# Side-chain swaps in a minibinder for a cyanobacterial thioesterase superfamily protein

The target is a thioesterase superfamily protein from Cyanobacteriota.

Target sequence: MSAIVYSEDREVQPQHCDVQNHLNNVVYVQWIQEIAIAAYRSKGYTREFDEKNQIIWFVRRHEVDYLAPAFVGDMIRLTTWVERGTLSTFFRQVEFMRVSDQKMMCRSLTEWCYFDANRNRPTKIPNEIKDVFLPDD

Starting binder sequence: LEEIVEEFPQNLADAFDDFIELQEKALDEYIVRNKGKHGHGHHRMSLEELIEAFEQAEEYMLRKLAEANEKFERKLEEALAKQ

In silico complex, binder last:
């Protein structure tokens, strides 16, 4: 409820599909990365901001569940939020839902780790950033 | 057919693991090259170089995922042709 939820709708196009005319597994991974970055940037954490403040995020783990095939013309709602966090890590969920029938196409969990380039090491996520993305507890 | 179905998830996991390893390698290099004070500017790794290395790791992962998909499709087609 209190989690920051970011959503985009994307239509499956022919170039997104594999030889079986299903939305390609590679495209799902590309979109997982894109929506995570878009959600982050939507709160003001632009590339310029991160470069100025020496902020780097790296991925420790991707878990991707391919649940159902999507086809050309399907409108897919991508929804993402940070489900929980540890000291240095956000656990970001991404869901792919077909708009027409509300069917889940794919679900992912990505572990994003904070690296402070000024200190030249992984560190605690600043409280300011945690307050923006983590759900109230 | 069962071997094909079980091999494919492992091939996908390998691509993700390779991505993680390449990112860790880039981070380790950044940490080492930027450790302490250095008298040589070319010894340091810039933030832009680190970001580029992460982008290259992602591109590599995507290529491996594409290869896994192609291999899966080829083996599935071969198995069905034997029936």
């Amino acid at each position: 409820m209190s989690a920051i939820v970011y959503s985009e709708d994307r239509e499956v196009q022919p170039q997104h599909c594999d030889v079986q005319n299903h939305l390609n597994n590679v495209v799902y991974v590309q979109w997982i990365q894109e929506i995570a970055i878009a959600a982050y940037r939507s709160k003001g954490y632009t590339r310029e901001f991160d470069e100025k403040n020496q902020i780097i995020w790296f991925v420790r783990r991707h878990e991707v569940d391919y649940l159902a095939p999507a086809f050309v013309g399907d409108m897919i709602r991508l929804t993402t939020w940070v489900e929980r966090g540890t000291l240095s890590t956000f656990f970001r969920q991404v869901e792919f839902m077909r708009v027409s029938d509300q069917k889940m196409m794919c679900r992912s969990l990505t572990e994003w780790c904070y690296f402070d380039a000024n200190r030249n090491r992984p560190t605690k996520i600043p409280n300011e950033i945690k307050d923006v993305f983590l759900p109230d507890d | 057919l069962e071997e094909i179905v079980e091999e494919f998830p492992q091939n996908l996991a390998d691509a993700f693991d390779d991505f993680i390893e390449l990112q860790e390698k880039a981070l380790d290099e950044y940490i080492v090259r930027n450790k302490g004070k250095h008298g040589h500017g070319h010894h340091r790794m810039s933030l832009e170089e680190l970001i580029e290395a992460f982008e290259q790791a992602e591109e590599y992962m995507l290529r491996k995922l594409a290869e896994a998909n192609e291999k899966f499709e080829r083996k599935l087609e071969e198995a069905l042709a034997k029936q």

Every structure and outcome here comes from prediction, so effects on binding are plausible estimates rather than measurements.

## Variant 1: Ile31 to Val

What happens when Ile31, in the binder's first helix, becomes the smaller Val?

Result: Predicted affinity holds steady, and the starting design remains the reference. Both residues rest against the target's Phe115 and hydrogen-bond through their backbone to its Asn120. The extra carbon of Ile seems dispensable.

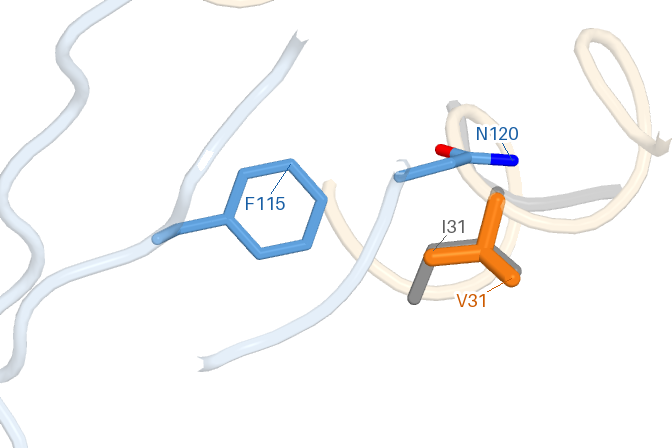
Ile31 to Val beside target Phe115 and Asn120, with the old side chain gray, the new one orange and target residues blue. In every panel, a dashed line is a polar contact in that particular model; the text follows the consensus of the predictions, so the two can differ.

## Variant 2: Ile31 to Asn and Asn34 to Thr

How does the binder respond to Asn at position 31 and Thr a turn further along?

Result: The modelled interface deteriorates badly, and both swaps are dropped. The binder can no longer be placed reliably. Polar Asn is probably a poor partner for the ring of target Phe115, whereas binder Asn34 only grazes target Asn120 in the reference. Still, either swap could be responsible.

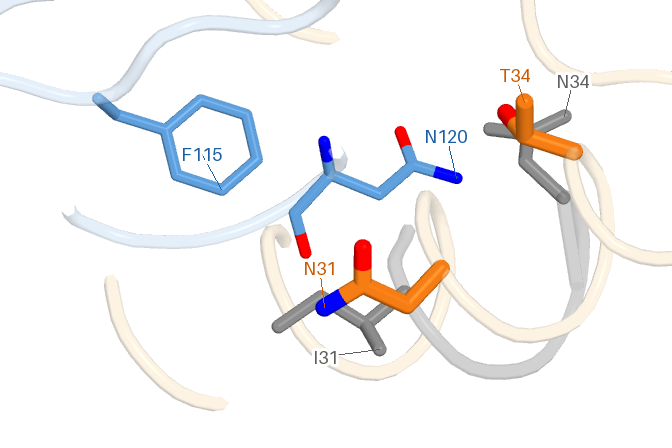
Ile31 to Asn and Asn34 to Thr, with target Phe115 and Asn120.

## Variant 3: Leu12 to Ile

Does the branching of Leu12, early in the first helix, matter?

Result: Predicted binding is essentially unchanged, so Leu stays. Either isomer only brushes target Asn25 and Tyr66. Elsewhere, binder Met61 leaves target Val29 and binder Asn69 loses its hydrogen bond to target Asn24, at no evident cost.

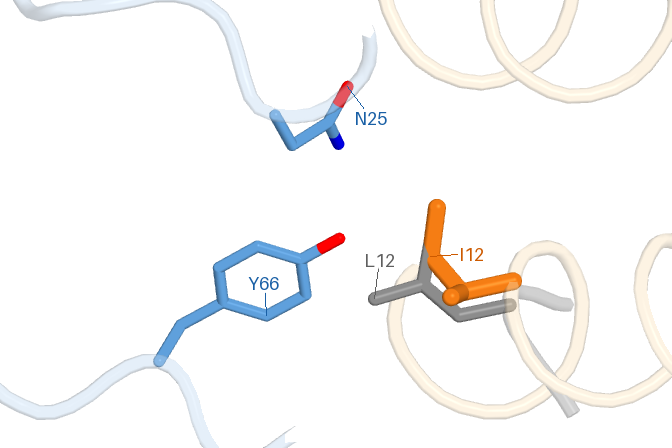
Leu12 to Ile, with target Asn25 and Tyr66.

## Variant 4: Glu73 to Leu

What follows from replacing acidic Glu73, in the second helix, with Leu?

Result: Predicted affinity stays level, and the swap is not kept. Glu73 touches target Val19 and lies near the like charge of Asp18. Leu removes that pairing and lies against Asp18, Val19 and Gln20, while binder Asn69 loses its bond to target Asn24. The changes may cancel, or the repulsion may be mild.

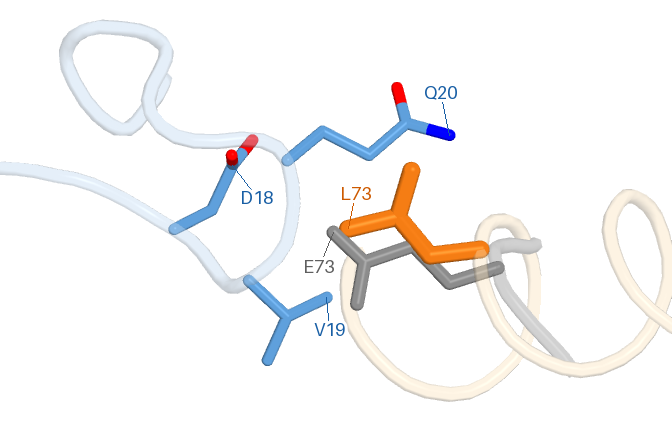
Glu73 to Leu, with target Asp18, Val19 and Gln20.

## Variant 5: Gln23 to Leu and Asn69 to Ile

What if an amide in each helix becomes a hydrocarbon side chain?

Result: The pair is predicted to weaken binding greatly and is discarded. No dependable bound structure emerges. In the reference, binder Gln23 lies against target Phe58 and Val59 and hydrogen-bonds to the Val59 backbone, while binder Asn69 bonds to target Asn24. Neither new side chain can form hydrogen bonds, a likely cause, though their shares cannot be separated.

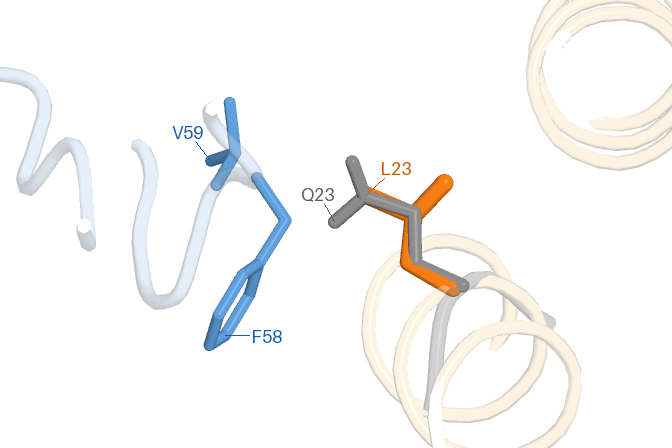
Gln23 to Leu, laid onto the reference pose, with target Phe58 and Val59.

## Variant 6: Phe8 to Asn and Ile20 to Trp

How does the first helix fare with one aromatic ring removed and another added?

Result: Predicted affinity falls sharply, and the reference stands. Binder Phe8 only skims target Asn25, and Asn8 has no lasting contact. Ile20 meets target Val59 and Arg60, but Trp keeps only Arg60. A new hydrogen bond from binder Glu58 to target Gln33 does not compensate. Trp may be too bulky here, or losing Phe8 may unsettle the binder's fold.

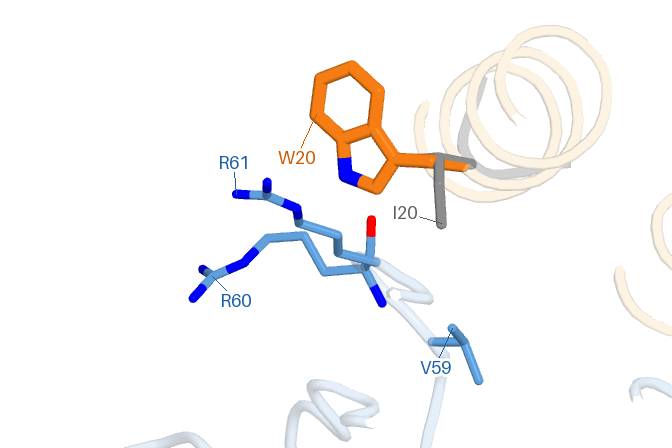
Ile20 to Trp, with target Val59, Arg60 and Arg61.

## Variant 7: Gln23 to Asp

Can the shorter, acidic Asp stand in for Gln23?

Result: The modelled interface deteriorates severely, so Gln stays. This swap alone leaves the binder without a trustworthy placement. Gln can both donate and accept hydrogen bonds at the backbone of target Val59. Asp reaches less far, normally only accepts, and would put a charge beside nonpolar Phe58, any of which could explain the loss.

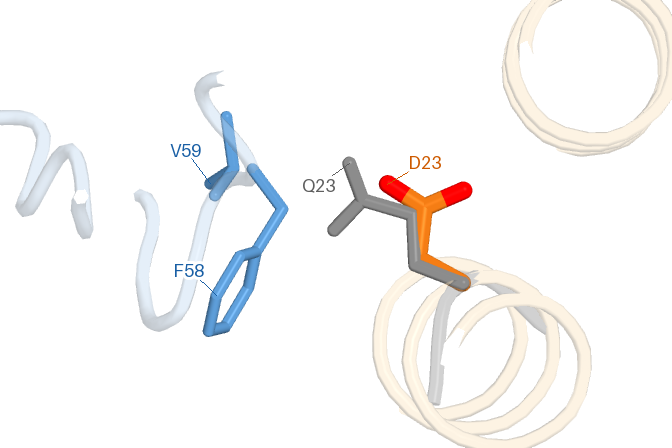
Gln23 to Asp, laid onto the reference pose, with target Phe58 and Val59.

## Variant 8: Leu47 to Tyr

What does Tyr do in place of Leu47, near the start of the second helix?

Result: Predicted affinity rises, and this variant becomes the reference. Leu touches only target Gln54 and Ile56. Tyr keeps these, extends to Glu51 and Ile55, and hydrogen-bonds to the backbone of Asp50 and Ile55. A broad ring tipped with a hydroxyl appears to suit this mix of nonpolar surface and available backbone. The effect also spreads: binder Leu50 now meets target Ile56, and binder Tyr30 bonds to the backbone of target Ala117.

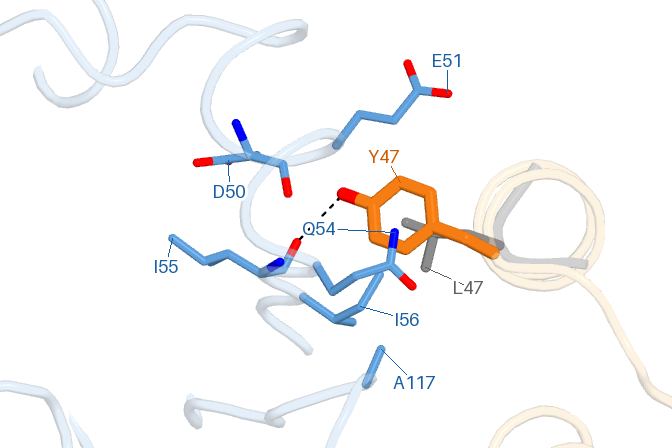
Leu47 to Tyr, with target Asp50, Glu51, Gln54, Ile55, Ile56 and Ala117.

## Variant 9: Gln23 to Leu and Tyr47 to Leu

What happens with Leu at both positions 23 and 47?

Result: Predicted affinity drops steeply, and neither swap is adopted. Leu23 touches target Val59 but loses Phe58 and the backbone hydrogen bond. Leu47 retains only target Ile56, and binder Tyr30 and Leu50 lose their recent gains. New contacts from binder Ile20 to target Arg61 and binder Glu58 to target Gln33 do not make up for this. The drop exceeds the earlier gain from Tyr47, suggesting that Leu23 carries its own cost.

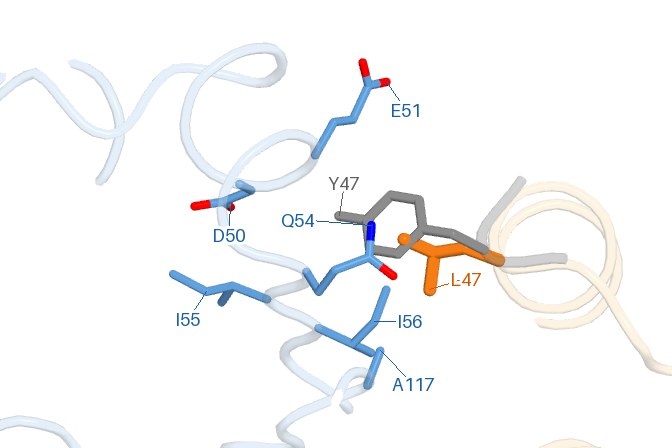
Tyr47 to Leu, with target Asp50, Glu51, Gln54, Ile55, Ile56 and Ala117.

## Variant 10: Phe16 to Arg and Asn69 to Gln

What comes of Arg at position 16 in the first helix, together with a longer amide at 69 in the second?

Result: The modelled interface improves, and both swaps enter the reference. Phe16 lies against target Val29, His62 and Val64. Arg gives up Val29, keeps the others and hydrogen-bonds to the His62 backbone. Gln69 trades the bond to target Asn24 for bonds to Asp18 and Asn25.

Meanwhile, binder Leu12 settles against target Asn25, Ile20 reaches target Arg61, and Phe19 leaves target His62. Long side chains with hydrogen-bond donors plausibly suit both sites, but neither swap can be credited alone.

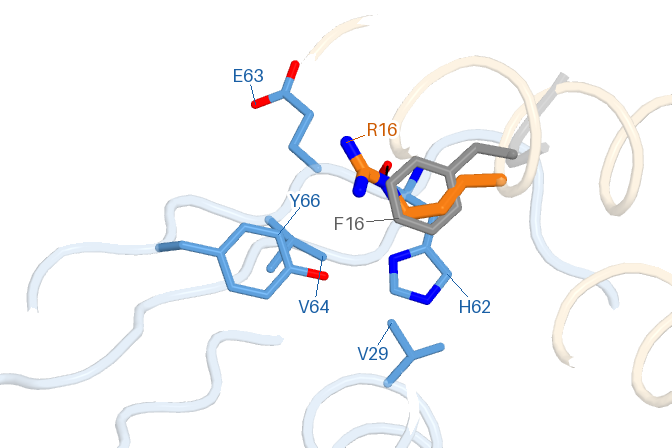
Phe16 to Arg, with target Val29, His62, Glu63, Val64 and Tyr66.

## Variant 11: Ala66 to Gln and Glu73 to Asn

How do these two amides in the second helix affect the design?

Result: Predicted binding barely moves, and the reference is retained. Ala66 grazes target Val26, and Gln grazes both Val26 and Asn24. Asn73 keeps the contact with target Val19 and removes the charge near Asp18, but binder Gln69 loses its bond to Asp18. Again, neutralizing position 73 brings no net benefit.

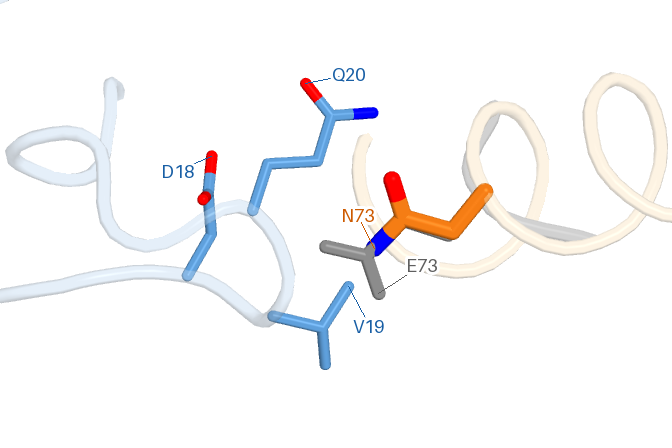
Glu73 to Asn, with target Asp18, Val19 and Gln20.

## Variant 12: Ile20 to Ala and Ala66 to Gln

What if Ile20 shrinks to Ala while Ala66 grows to Gln?

Result: The modelled interface is about as good as before, and neither swap is kept. Ala20 holds target Arg60 but lets go of Val59 and Arg61. Binder Phe19 picks up target Gln33 and His62, perhaps compensating, and Gln66 rests on target Val26. Position 20 apparently does not need the full bulk of Ile.

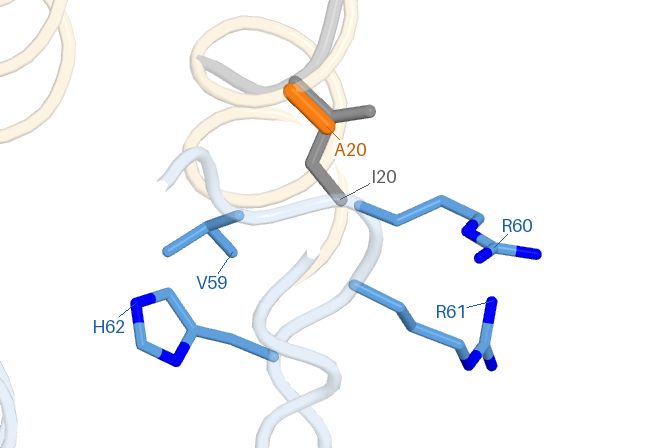
Ile20 to Ala, with target Val59, Arg60, Arg61 and His62.

## Variant 13: Ala66 to Gln

What does Gln66 do by itself?

Result: Predicted affinity is much the same, so Ala stays. Gln makes fuller contact with target Val26, to no apparent benefit. It is therefore unlikely to be hiding a large penalty from Ala20 in the previous variant.

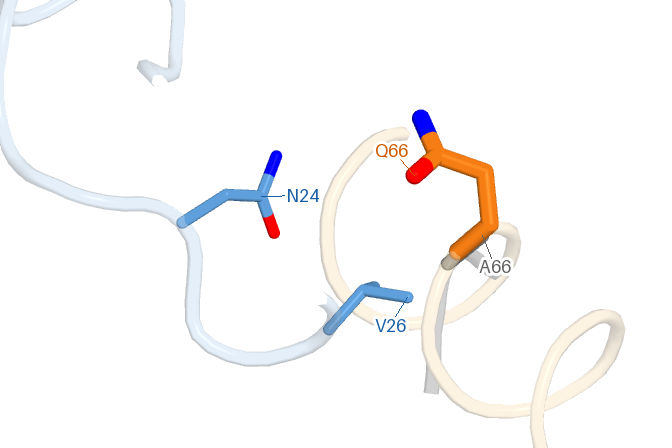
Ala66 to Gln, with target Asn24 and Val26.

## Variant 14: Tyr30 to Ile and Tyr47 to Asn

How does the binder fare with smaller residues replacing a tyrosine in each helix?

Result: These swaps are predicted to weaken binding drastically and are set aside. The bound arrangement becomes uncertain. In the reference, Tyr30 covers target Phe115, Ala117 and Asn120 and bonds to the Ala117 backbone, while Tyr47 bonds to the backbone of target Asp50 and Ile55. Ile lacks a hydroxyl and Asn is much shorter, so both anchors are probably lost, though their separate costs are unknown.

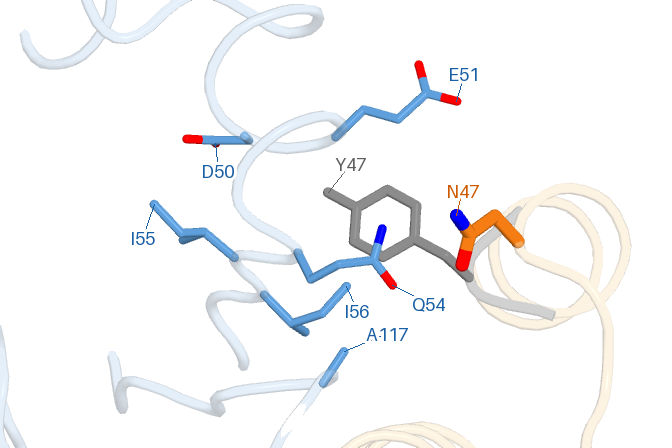
Tyr47 to Asn, laid onto the reference pose, with target Asp50, Glu51, Gln54, Ile55, Ile56 and Ala117.

## Variant 15: Ile31 to Val and Ala66 to Gln

What happens when Val31 and Gln66 are combined?

Result: No clear change in affinity is predicted, and the reference stands. Val31 preserves the contact with target Phe115 and the backbone bond to Asn120, while Gln66 leans on target Val26. The swaps sit on different helices and show no sign of reinforcing each other.

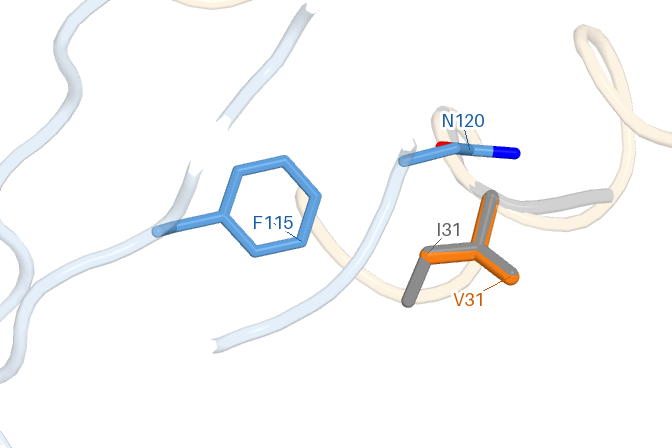
Ile31 to Val, with target Phe115 and Asn120.

## Variant 16: Glu58 to Asp and Gln69 to Glu

What follows from shortening one acid in the second helix and introducing another?

Result: Predicted affinity falls a long way, and both swaps are rejected. Asp58 hydrogen-bonds to target Gln33, which Glu58 hardly reaches. Glu69 keeps the bond to target Asn25 but replaces the bond to Asp18 with a like-charge pairing. Repulsion is a plausible cause, although binder Glu73 is tolerated near Asp18 and Asp58 may also contribute.

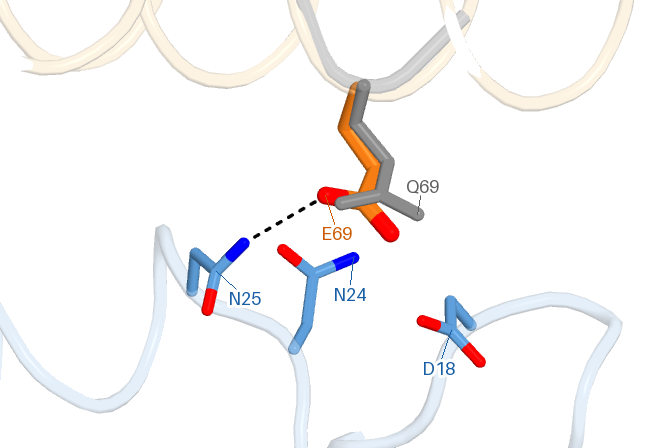
Gln69 to Glu, with target Asp18, Asn24 and Asn25.

## Variant 17: Ile31 to Val

How does Val31 alone behave alongside Arg16, Tyr47 and Gln69?

Result: The modelled interface neither improves nor deteriorates appreciably, and Ile stays. Val again maintains the contact with target Phe115 and the backbone bond to Asn120, so the two residues seem interchangeable here.

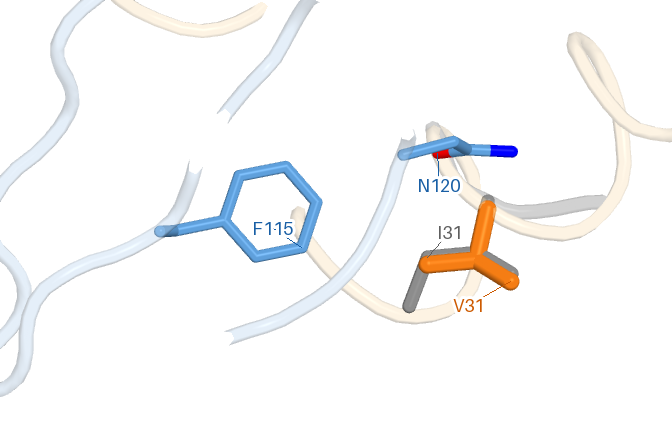
Ile31 to Val, with target Phe115 and Asn120.

## The final design

The best design overall is variant 10, carrying Phe16 to Arg, Leu47 to Tyr and Asn69 to Gln. Its interface is modelled with confidence, and its predicted binding is far stronger than that of the starting design.

Final binder sequence: LEEIVEEFPQNLADARDDFIELQEKALDEYIVRNKGKHGHGHHRMSYEELIEAFEQAEEYMLRKLAEAQEKFERKLEEALAKQ

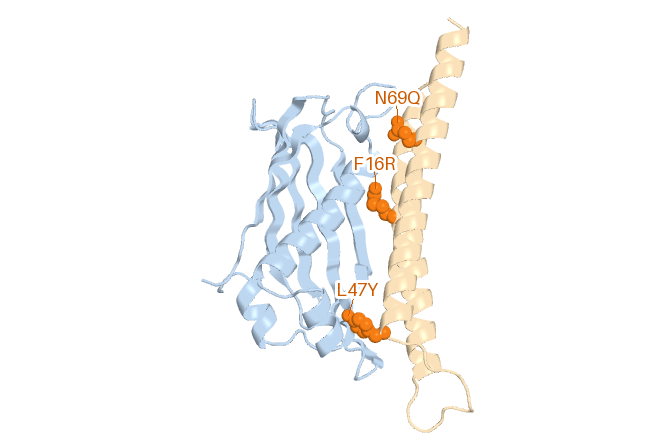
The whole final complex, with the target pale blue, the binder pale orange and side chains that differ from the start as orange spheres.

## What this target wants from a binder

The predictions favor side chains that both cover target surface and hydrogen-bond to its backbone. The clearest cases are binder Gln23 at target Val59 and binder Tyr47 at target Asp50 and Ile55. Binder Tyr30 at target Ala117 and Arg16 at target His62 fit this pattern, though neither is changed alone. Near target Asp18 and Asn25, the favored design has a long, neutral amide, Gln69.

Nonpolar contacts run between these anchors. Binder Leu27 and Ile31 meet target Phe115, with Val serving equally at 31. Binder Leu50, Ile51 and Phe54 cover target Ile56, while Met61, Leu62 and Leu65 lie over the target helix bearing Val26 and Val29. Positions 12, 66 and 73 tolerate the swaps tried, as does position 20 with Ala.

The predictions argue against Asp or Leu at 23 and against giving up Tyr47. With less certainty, since each comes paired with another swap, they also disfavor Trp at 20, Ile at 30, Asn at 31, and Glu or Ile at 69.